Substitutions in a nanobody designed against a bacterial DUF4258 protein

The starting design is a nanobody that lays its three CDR loops and part of its framework across the helices and strands of a bacterial DUF4258 domain-containing protein. All structures and outcomes here are a model's predictions of binding, not measurements.

Target sequence: MDYRLTRHAIEGLGERSIPLQLVEMVLADPEQQFEEDGLMVYQSRFEGTQGKTYLLRVFVNTAVSPARVVTVYRTSKLNKYWR

Starting nanobody: QVQLVESGGGSVQAGGSLRLSCAASGNIRGVNIMGWFRQAPGKEREGVAALQTGTRRTYYADSVKGRFTVSLDNAKNTVYLQMNSLKPEDTALYYCAAFELFDNDNDDGFAAADYWGQGTQVTVSA

Predicted starting complex, target first:
């Protein structure tokens, strides 16, 4: 998928210390994808160094070309967000 | 404190194959993602293939799916990239990368470290 990050998404990656490479991995081969609140959500599970599982969630406006990554965040709340 | 050494680059004609290797050493216990990135002259670096070292879940760029395979030999701490059906568009400097994604109790991001090799050249002629 051809995409660009918004300024908000770039700033969020820096503030949250999320490597861009993880966003690239999720967008290339997401475990789950679905629509939420008018955006496409691409998400995948990642293990931390001690084996705890996290969900990386990538929100994309696919109604424009190139698609725009709007928000990215990590969460440990899999029962809330994992479909 | 993690060192990555790539090997296996070279020149090949279109349709050919190459296998890249990346040997990891140093304090690698925290490394939980390893992968391959490439940069062609005048272009941005792009992701090629990666895997999570624990689950072995793999990730591929659309441009290489079905042609490239990433794998890990835990005994040797070595990640490989098998590249088949090579095209001139695959010509690039290929980098090995490793990531430590630290656990934390905060849902507000990763604490992460990244490590990069020096790169190995792959040249595919028409």
């Amino acid at each position: 998928m051809d995409y660009r990050l918004t300024r908000h998404a770039i700033e969020g990656l820096g503030e949250r210390s999320i490597p861009l490479q993880l966003v690239e991995m999720v967008l290339a081969d997401p475990e789950q994808q679905f629509e939420e609140d008018g955006l496409m959500v691409y998400q995948s599970r990642f293990e931390g160094t001690q084996g705890k599982t996290y969900l990386l969630r990538v929100f994309v406006n696919t109604a424009v070309s190139p698609a725009r990554v709007v928000t990215v965040y990590r969460t440990s709340k899999l029962n809330k967000y994992w479909r | 404190q993690v060192q990555l050494v790539e090997s296996g680059g070279g020149s090949v004609q279109a349709g050919g194959s190459l296998r890249l290797s990346c040997a990891a050493s140093g304090n690698i216990r925290g490394v939980n993602i390893m992968g391959w990135f490439r940069q062609a002259p005048g272009k941005e670096r792009e992701g090629v293939a990666a895997l999570q070292t624990g689950t072995r879940r793999t990730y591929y760029a659309d441009s290489v799916k079905g042609r490239f395979t990433v794998s890990l030999d835990n005994a040797k701490n070595t990640v490989y990239l098998q590249m088949n059906s090579l095209k001139p568009e695959d010509t690039a400097l290929y980098y090995c990368a490793a990531f430590e994604l630290f656990d934390n109790d905060n849902d507000d991001g990763f604490a992460a470290a990244d490590y990069w090799g020096q790169g190995t050249q792959v040249t595919v002629s028409a």

Numbering runs sequentially along each chain, with no antibody scheme. The binder's I33, Y59, L101 and F110 cover a hydrophobic patch formed by target L22, M25, F46 and Y54. Binder N32 and Q52 hydrogen bond to the backbone of a target strand, while an acidic stretch of CDR3 lies near target R16 and R74. Each mutant is built from the incumbent, the best design so far, and compared with it.

The first mutant carries G30→A, Y59→G and D107→E. G30 grazes target T49, Y59 rests on target M25, D29 and F46, and D107 contacts target T75 and hydrogen bonds to S76. It scores below the starting design, which remains the incumbent. The model cannot place it reliably, but stripping the side chain from position 59 plausibly uncovers part of the patch.

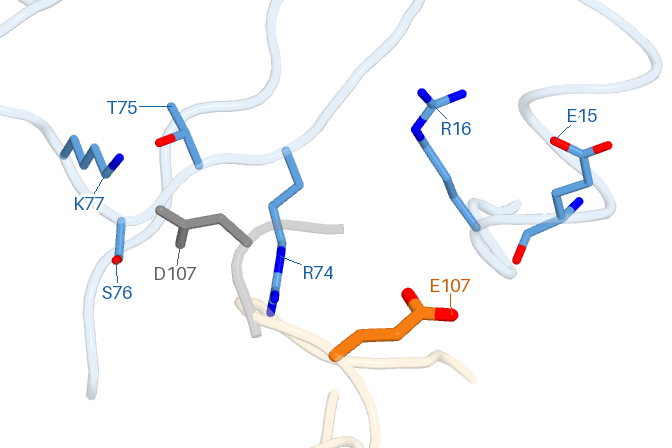
D107→E is overlaid on the earlier pose near target T75 and S76, with the old side chain gray, the new one orange and target residues blue. Each close-up shows one of several predicted models, with close polar atoms joined by dashes; the description keeps to bonds found in a majority of the models.

Next come G30→D, E100→T and N104→D. G30 skims target T49, E100 has no steady partner, and N104 hydrogen bonds to target R74. This mutant scores above the incumbent, and all three substitutions carry forward. D30 now lies against target T49, and binder N32 gains contacts with target G48 and T49. T100 only brushes target T49, and D104 only brushes target Y54, forming no salt bridge. A better seated CDR1 may explain the gain, though no substitution is tested alone.

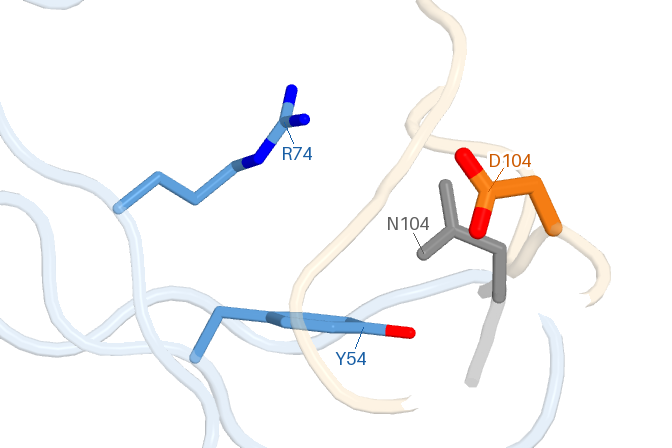
N104→D is shown with target Y54 and R74.

F102→L, D108→F and F110→L all fall in CDR3. In the incumbent, F102 leans on target T49, D108 hydrogen bonds to target T75 and S76, and F110 nestles among target L22, Y54 and R74. The score falls far below the incumbent's. L110 retains only target R74, and L102 and F108 make glancing contacts. Binder D104 gains a salt bridge to target R74, apparently too little to repay the lost packing and hydrogen bonds.

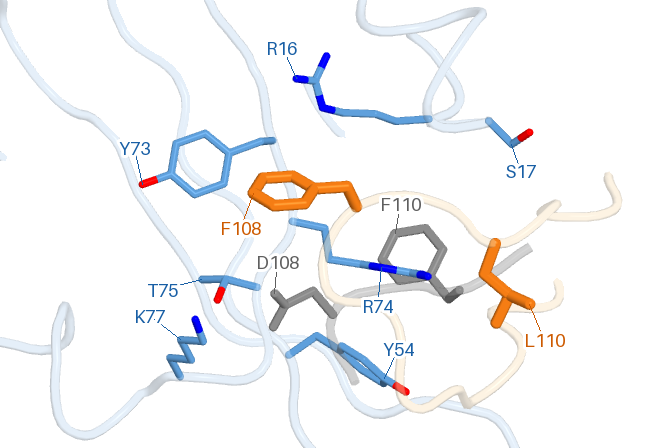
F110→L and D108→F appear with target R16, Y54, R74 and T75.

N32→E, T55→H and F110→I change one residue in each CDR. N32 hydrogen bonds to the backbone of target E47 and G48, T55 touches target E47, and F110 sits against target L22, Y54 and R74. The mutant scores far below the incumbent and has no dependable pose. Glutamate cannot donate hydrogen bonds as asparagine does and may be repelled by target E47, while isoleucine may not fill the ring's space.

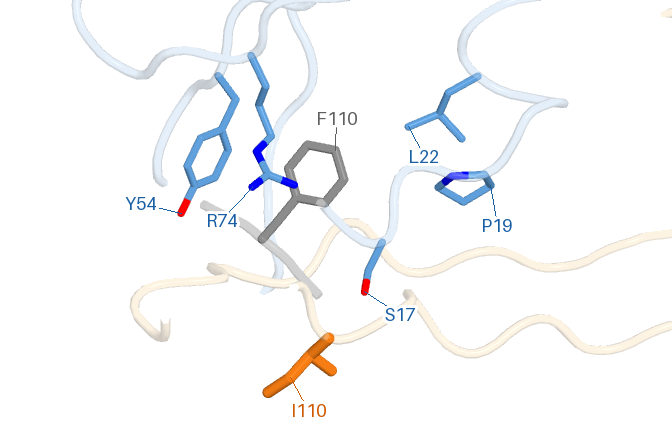
F110→I is overlaid on the earlier pose among target L22, Y54 and R74.

D108→F, G109→A and F110→L alter consecutive residues. D108 bonds to target T75 and S76, the G109 backbone bonds to target Y54, and F110 reaches target L22. Together they score far below the incumbent. The placement is uncertain, but the loop loses a polar anchor, a flexible glycine and a buried ring, any of which could matter.

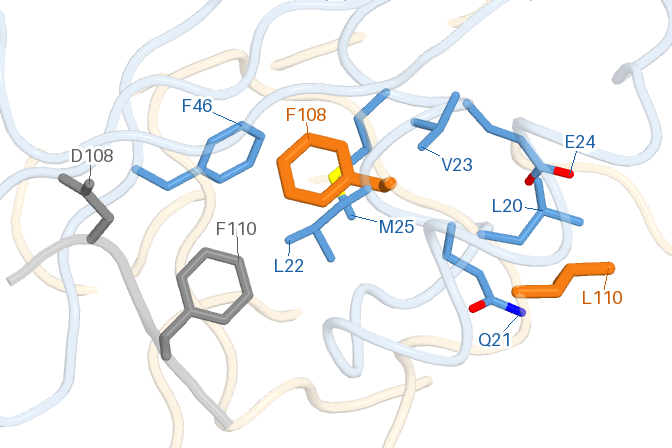
F110→L and D108→F are superimposed on the earlier pose, with target L22, M25 and F46.

Another mutant combines Y59→K, L101→R and D107→W. Y59 covers target M25 and F46, L101 covers target L22 and F46, and the D107 backbone bonds to target K52. Its score lands far below the incumbent's. No trustworthy pose emerges, possibly because two charged side chains would have to shed water against a hydrophobic surface.

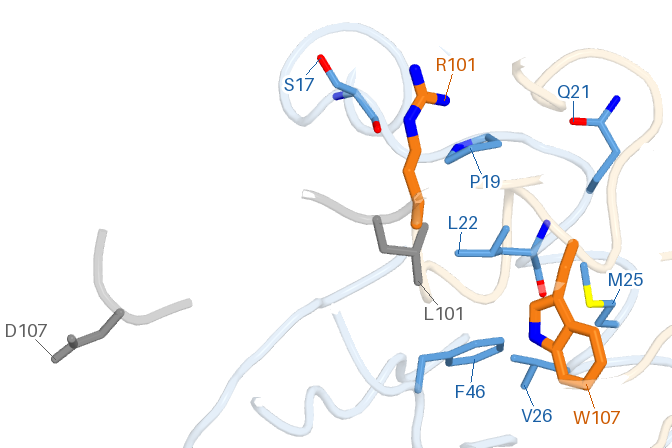
L101→R and D107→W are laid onto the earlier pose, with target L22, M25 and F46.

G54→R and R57→H in CDR2 arrive with G109→F. Binder G54 skims target E47, R57 forms a salt bridge with target E31 and bonds to the backbone of target D29, and G109 bonds to target Y54. This combination scores below the incumbent. R54 gains a hydrogen bond to target T49 and F109 meets target R16, but H57 hardly reaches target E31, and framework K65 loses its bond to target A28. The lost polar contacts seem to outweigh the new ones.

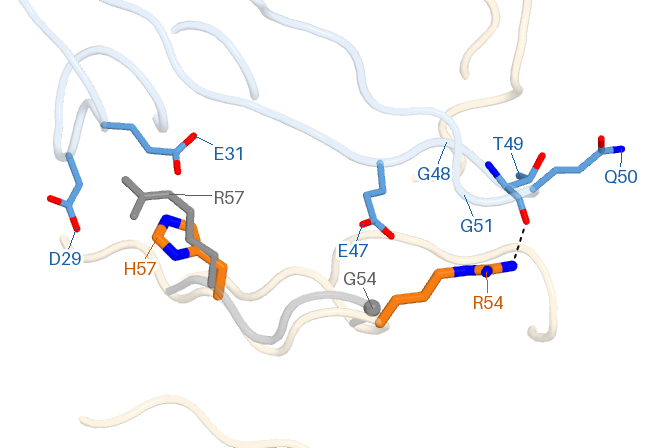
G54→R and R57→H are shown with target D29, E31, E47 and T49.

The next substitutions are T58→Y, D103→F and G109→D. T58 grazes target D29, D103 hydrogen bonds to target Q50 and Y54, and the G109 backbone also bonds to that tyrosine. They score far below the incumbent, with no reliable placement. Phenylalanine cannot make the side-chain hydrogen bonds of D103, and replacing glycine may restrict the loop's shape.

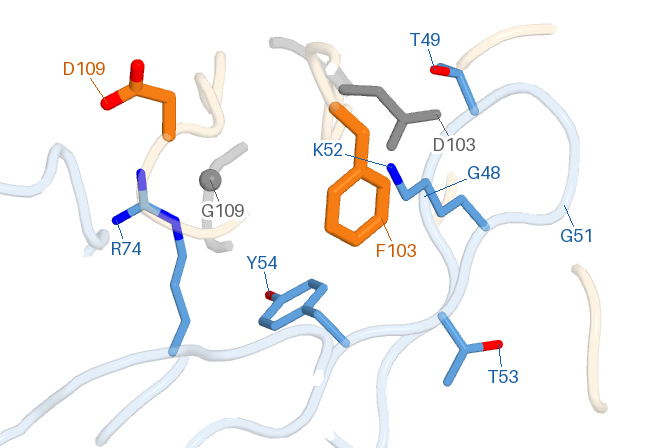
D103→F and G109→D appear with target K52, Y54 and R74.

I33→S in CDR1 accompanies F102→L and D108→S. I33 presses on target L22, M25 and F46, F102 touches target T49, and D108 bonds to target T75 and S76. The result is a score far below the incumbent's. The model settles on no clear pose, but small, polar serine is probably a poor replacement for isoleucine over the patch.

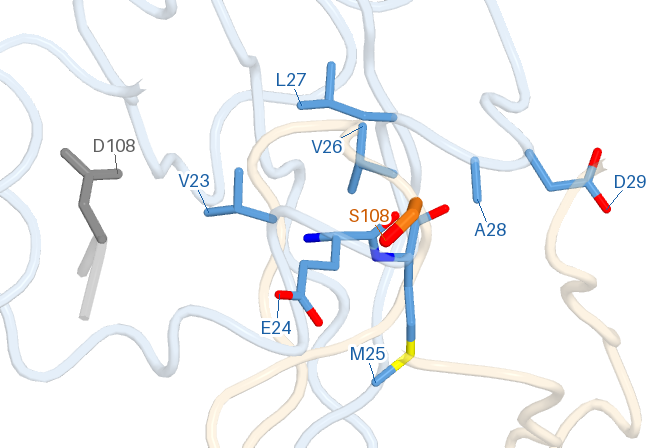
D108→S is overlaid on the earlier pose, with target E24, M25 and D29.

D30→P, D108→E and F110→D follow. D30 lies on target T49, D108 holds target T75 and S76, and F110 contacts target L22, Y54 and R74. This mutant scores far below the incumbent and cannot be placed with confidence. A carboxylate in the ring's hydrophobic seat is a likely cost, although proline's rigidity or glutamate's extra length could contribute.

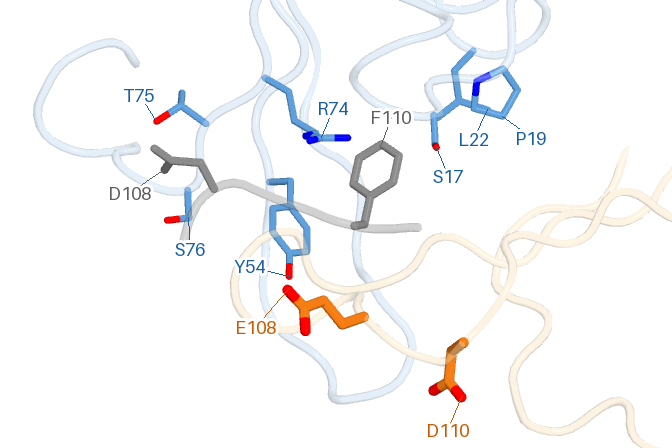
F110→D and D108→E are laid onto the earlier pose near target L22, Y54, T75 and S76.

Y59→H, D103→N and F110→Y each introduce a related side chain. Y59 rests on target M25, D29 and F46, D103 bonds to target Q50 and Y54, and F110 meets target L22, Y54 and R74. The trio scores far below the incumbent. With no firm pose, contacts cannot explain the drop; one possibility is that position 110 has no room for a hydroxyl.

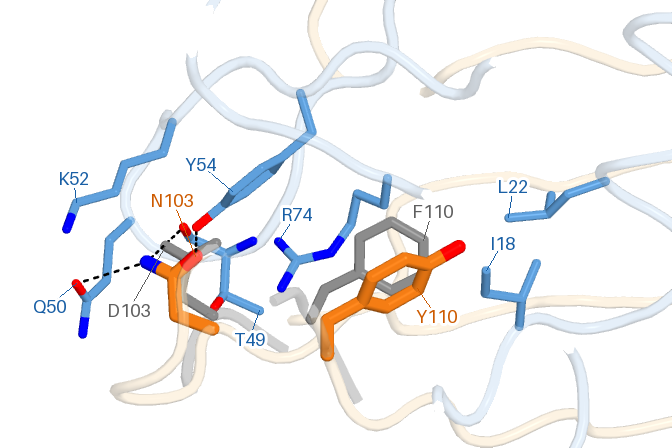
D103→N and F110→Y are shown with target L22, Q50, Y54 and R74.

T100→E restores a starting residue, alongside D107→E and D108→F. T100 brushes target T49, the D107 backbone bonds to target K52, and D108 bonds to target T75 and S76. The score drops far below the incumbent's, and the pose is unresolved. Keeping F110 is therefore not enough, and losing the short acid at 108 may be costly in itself.

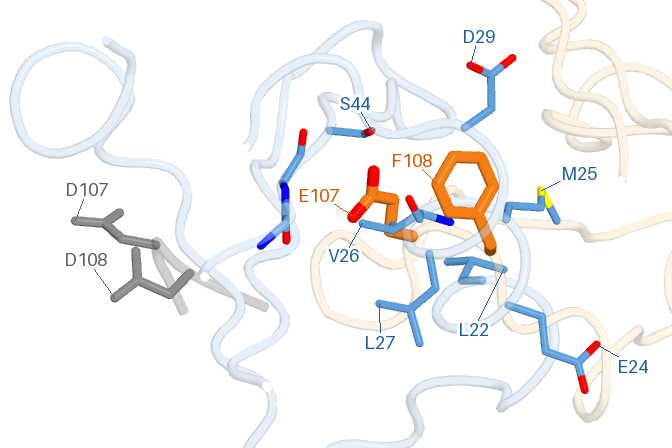
D108→F and D107→E are superimposed on the earlier pose, with target M25, D29 and Y42.

T55→S, L101→I and F110→L are tried together. T55 touches target E47, L101 covers target L22 and F46 while pairing backbones with target T49, and F110 also reaches target L22. They score far below the incumbent. No convincing pose results, suggesting that the patch needs particular shapes as well as hydrophobicity.

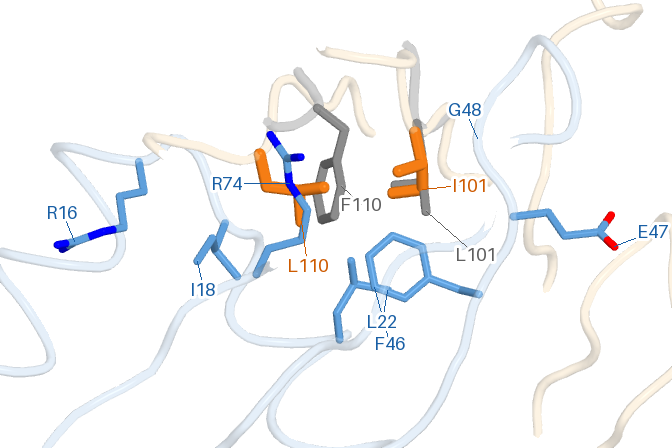
F110→L and L101→I appear with target L22, F46 and R74.

In another mutant, N32→I and G54→K join F110→L. N32 bonds to the backbone of target E47 and G48, G54 skims target E47, and F110 lies among target L22, Y54 and R74. It scores far below the incumbent, with its position undetermined. Isoleucine removes the amide at 32, but that effect cannot be separated from losing the ring at 110.

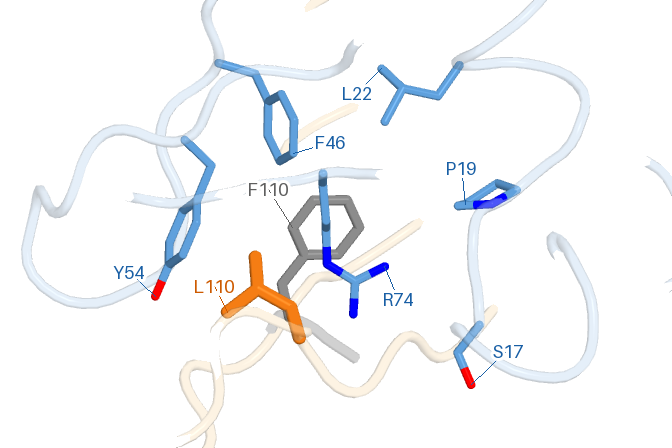
F110→L is shown with target L22, F46, Y54 and R74.

Y59→N, D103→Q and D107→Y come next. Y59 lies on target M25, D29 and F46, D103 bonds to target Q50 and Y54, and the D107 backbone bonds to target K52. The mutant scores above the incumbent and replaces it. N59 hydrogen bonds to the backbone of target M25 and D29, Q103 bonds to target K52 and Y54, and Y107 leans on target R74. Binder D104 gains a salt bridge to that arginine, F99 reaches target L22 and D108 meets target K77, while some contacts with target T49 and A28 disappear. Glutamine's longer reach may help reseat CDR3, although the three substitutions share the credit.

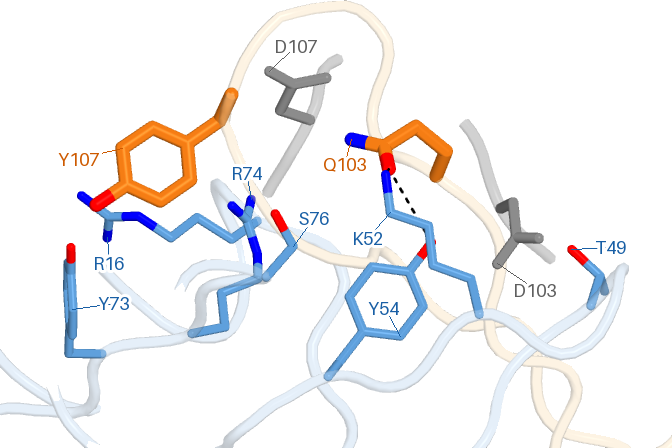
D103→Q and D107→Y appear with target K52, Y54 and R74.

N59→Y and Y107→D reverse two of those substitutions, and F102→Y is added. N59 bonds to target M25 and D29, Y107 rests on target R74, and F102 grazes target T49 and Y54. Scoring above the incumbent, this mutant takes its place. Y59 sits on target M25, D107 forms a salt bridge with target R74, and binder R57 gains one with target D29. D108 now holds target S76 through its own backbone, and Y102 still makes only light contact. Better charge pairing is a plausible reason for the gain.

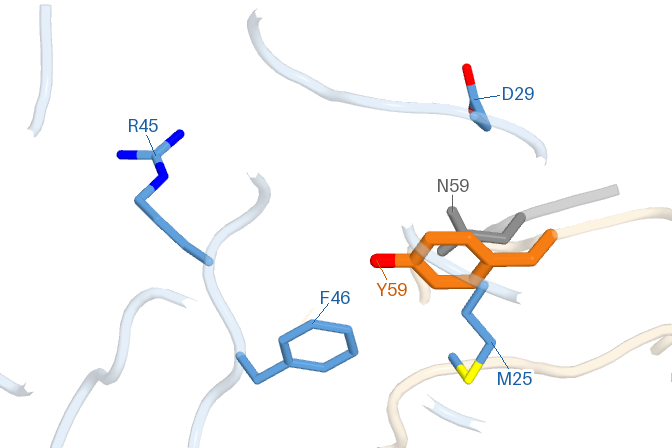
N59→Y is shown with target M25, D29, R45 and F46.

That mutant is the best overall. It scores far above the starting design, has a confidently predicted interface, and keeps G30→D, E100→T, F102→Y, D103→Q and N104→D.

Final nanobody: QVQLVESGGGSVQAGGSLRLSCAASGNIRDVNIMGWFRQAPGKEREGVAALQTGTRRTYYADSVKGRFTVSLDNAKNTVYLQMNSLKPEDTALYYCAAFTLYQDDNDDGFAAADYWGQGTQVTVSA

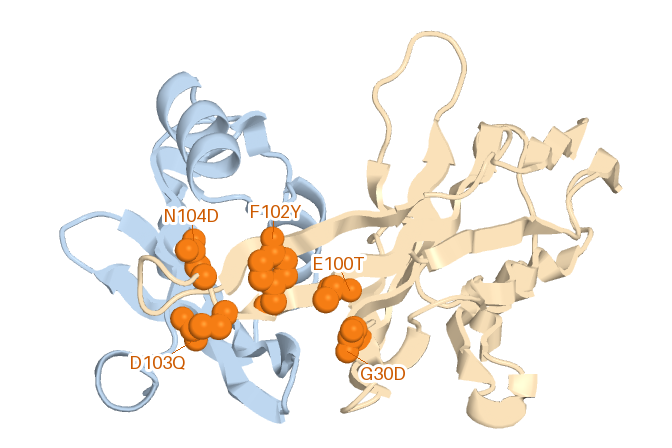
The whole final complex shows the target in pale blue and the binder in pale orange, with side chains that differ from the start as orange spheres.

The predictions favor a binder that covers target L22, M25, F46 and Y54 with closely fitting hydrophobic side chains: isoleucine at 33, leucine at 101 and phenylalanine at 110. Every mutant that replaces F110 scores far below its incumbent, though each carries other substitutions too. Position 59 accommodates either tyrosine or asparagine against target M25.

Around that core, the predictions favor amides at binder 32 and 52 for the target backbone, glutamine at 103 for target K52 and Y54, and arginine at 57 for target D29 and E31. Aspartates at 104 and 107 pair with target R74, and another at 108 engages target T75 through K77. They disfavor combinations that shrink, reshape or charge the hydrophobic core, replace the binder's D108 or G109, or give up the arginine at 57.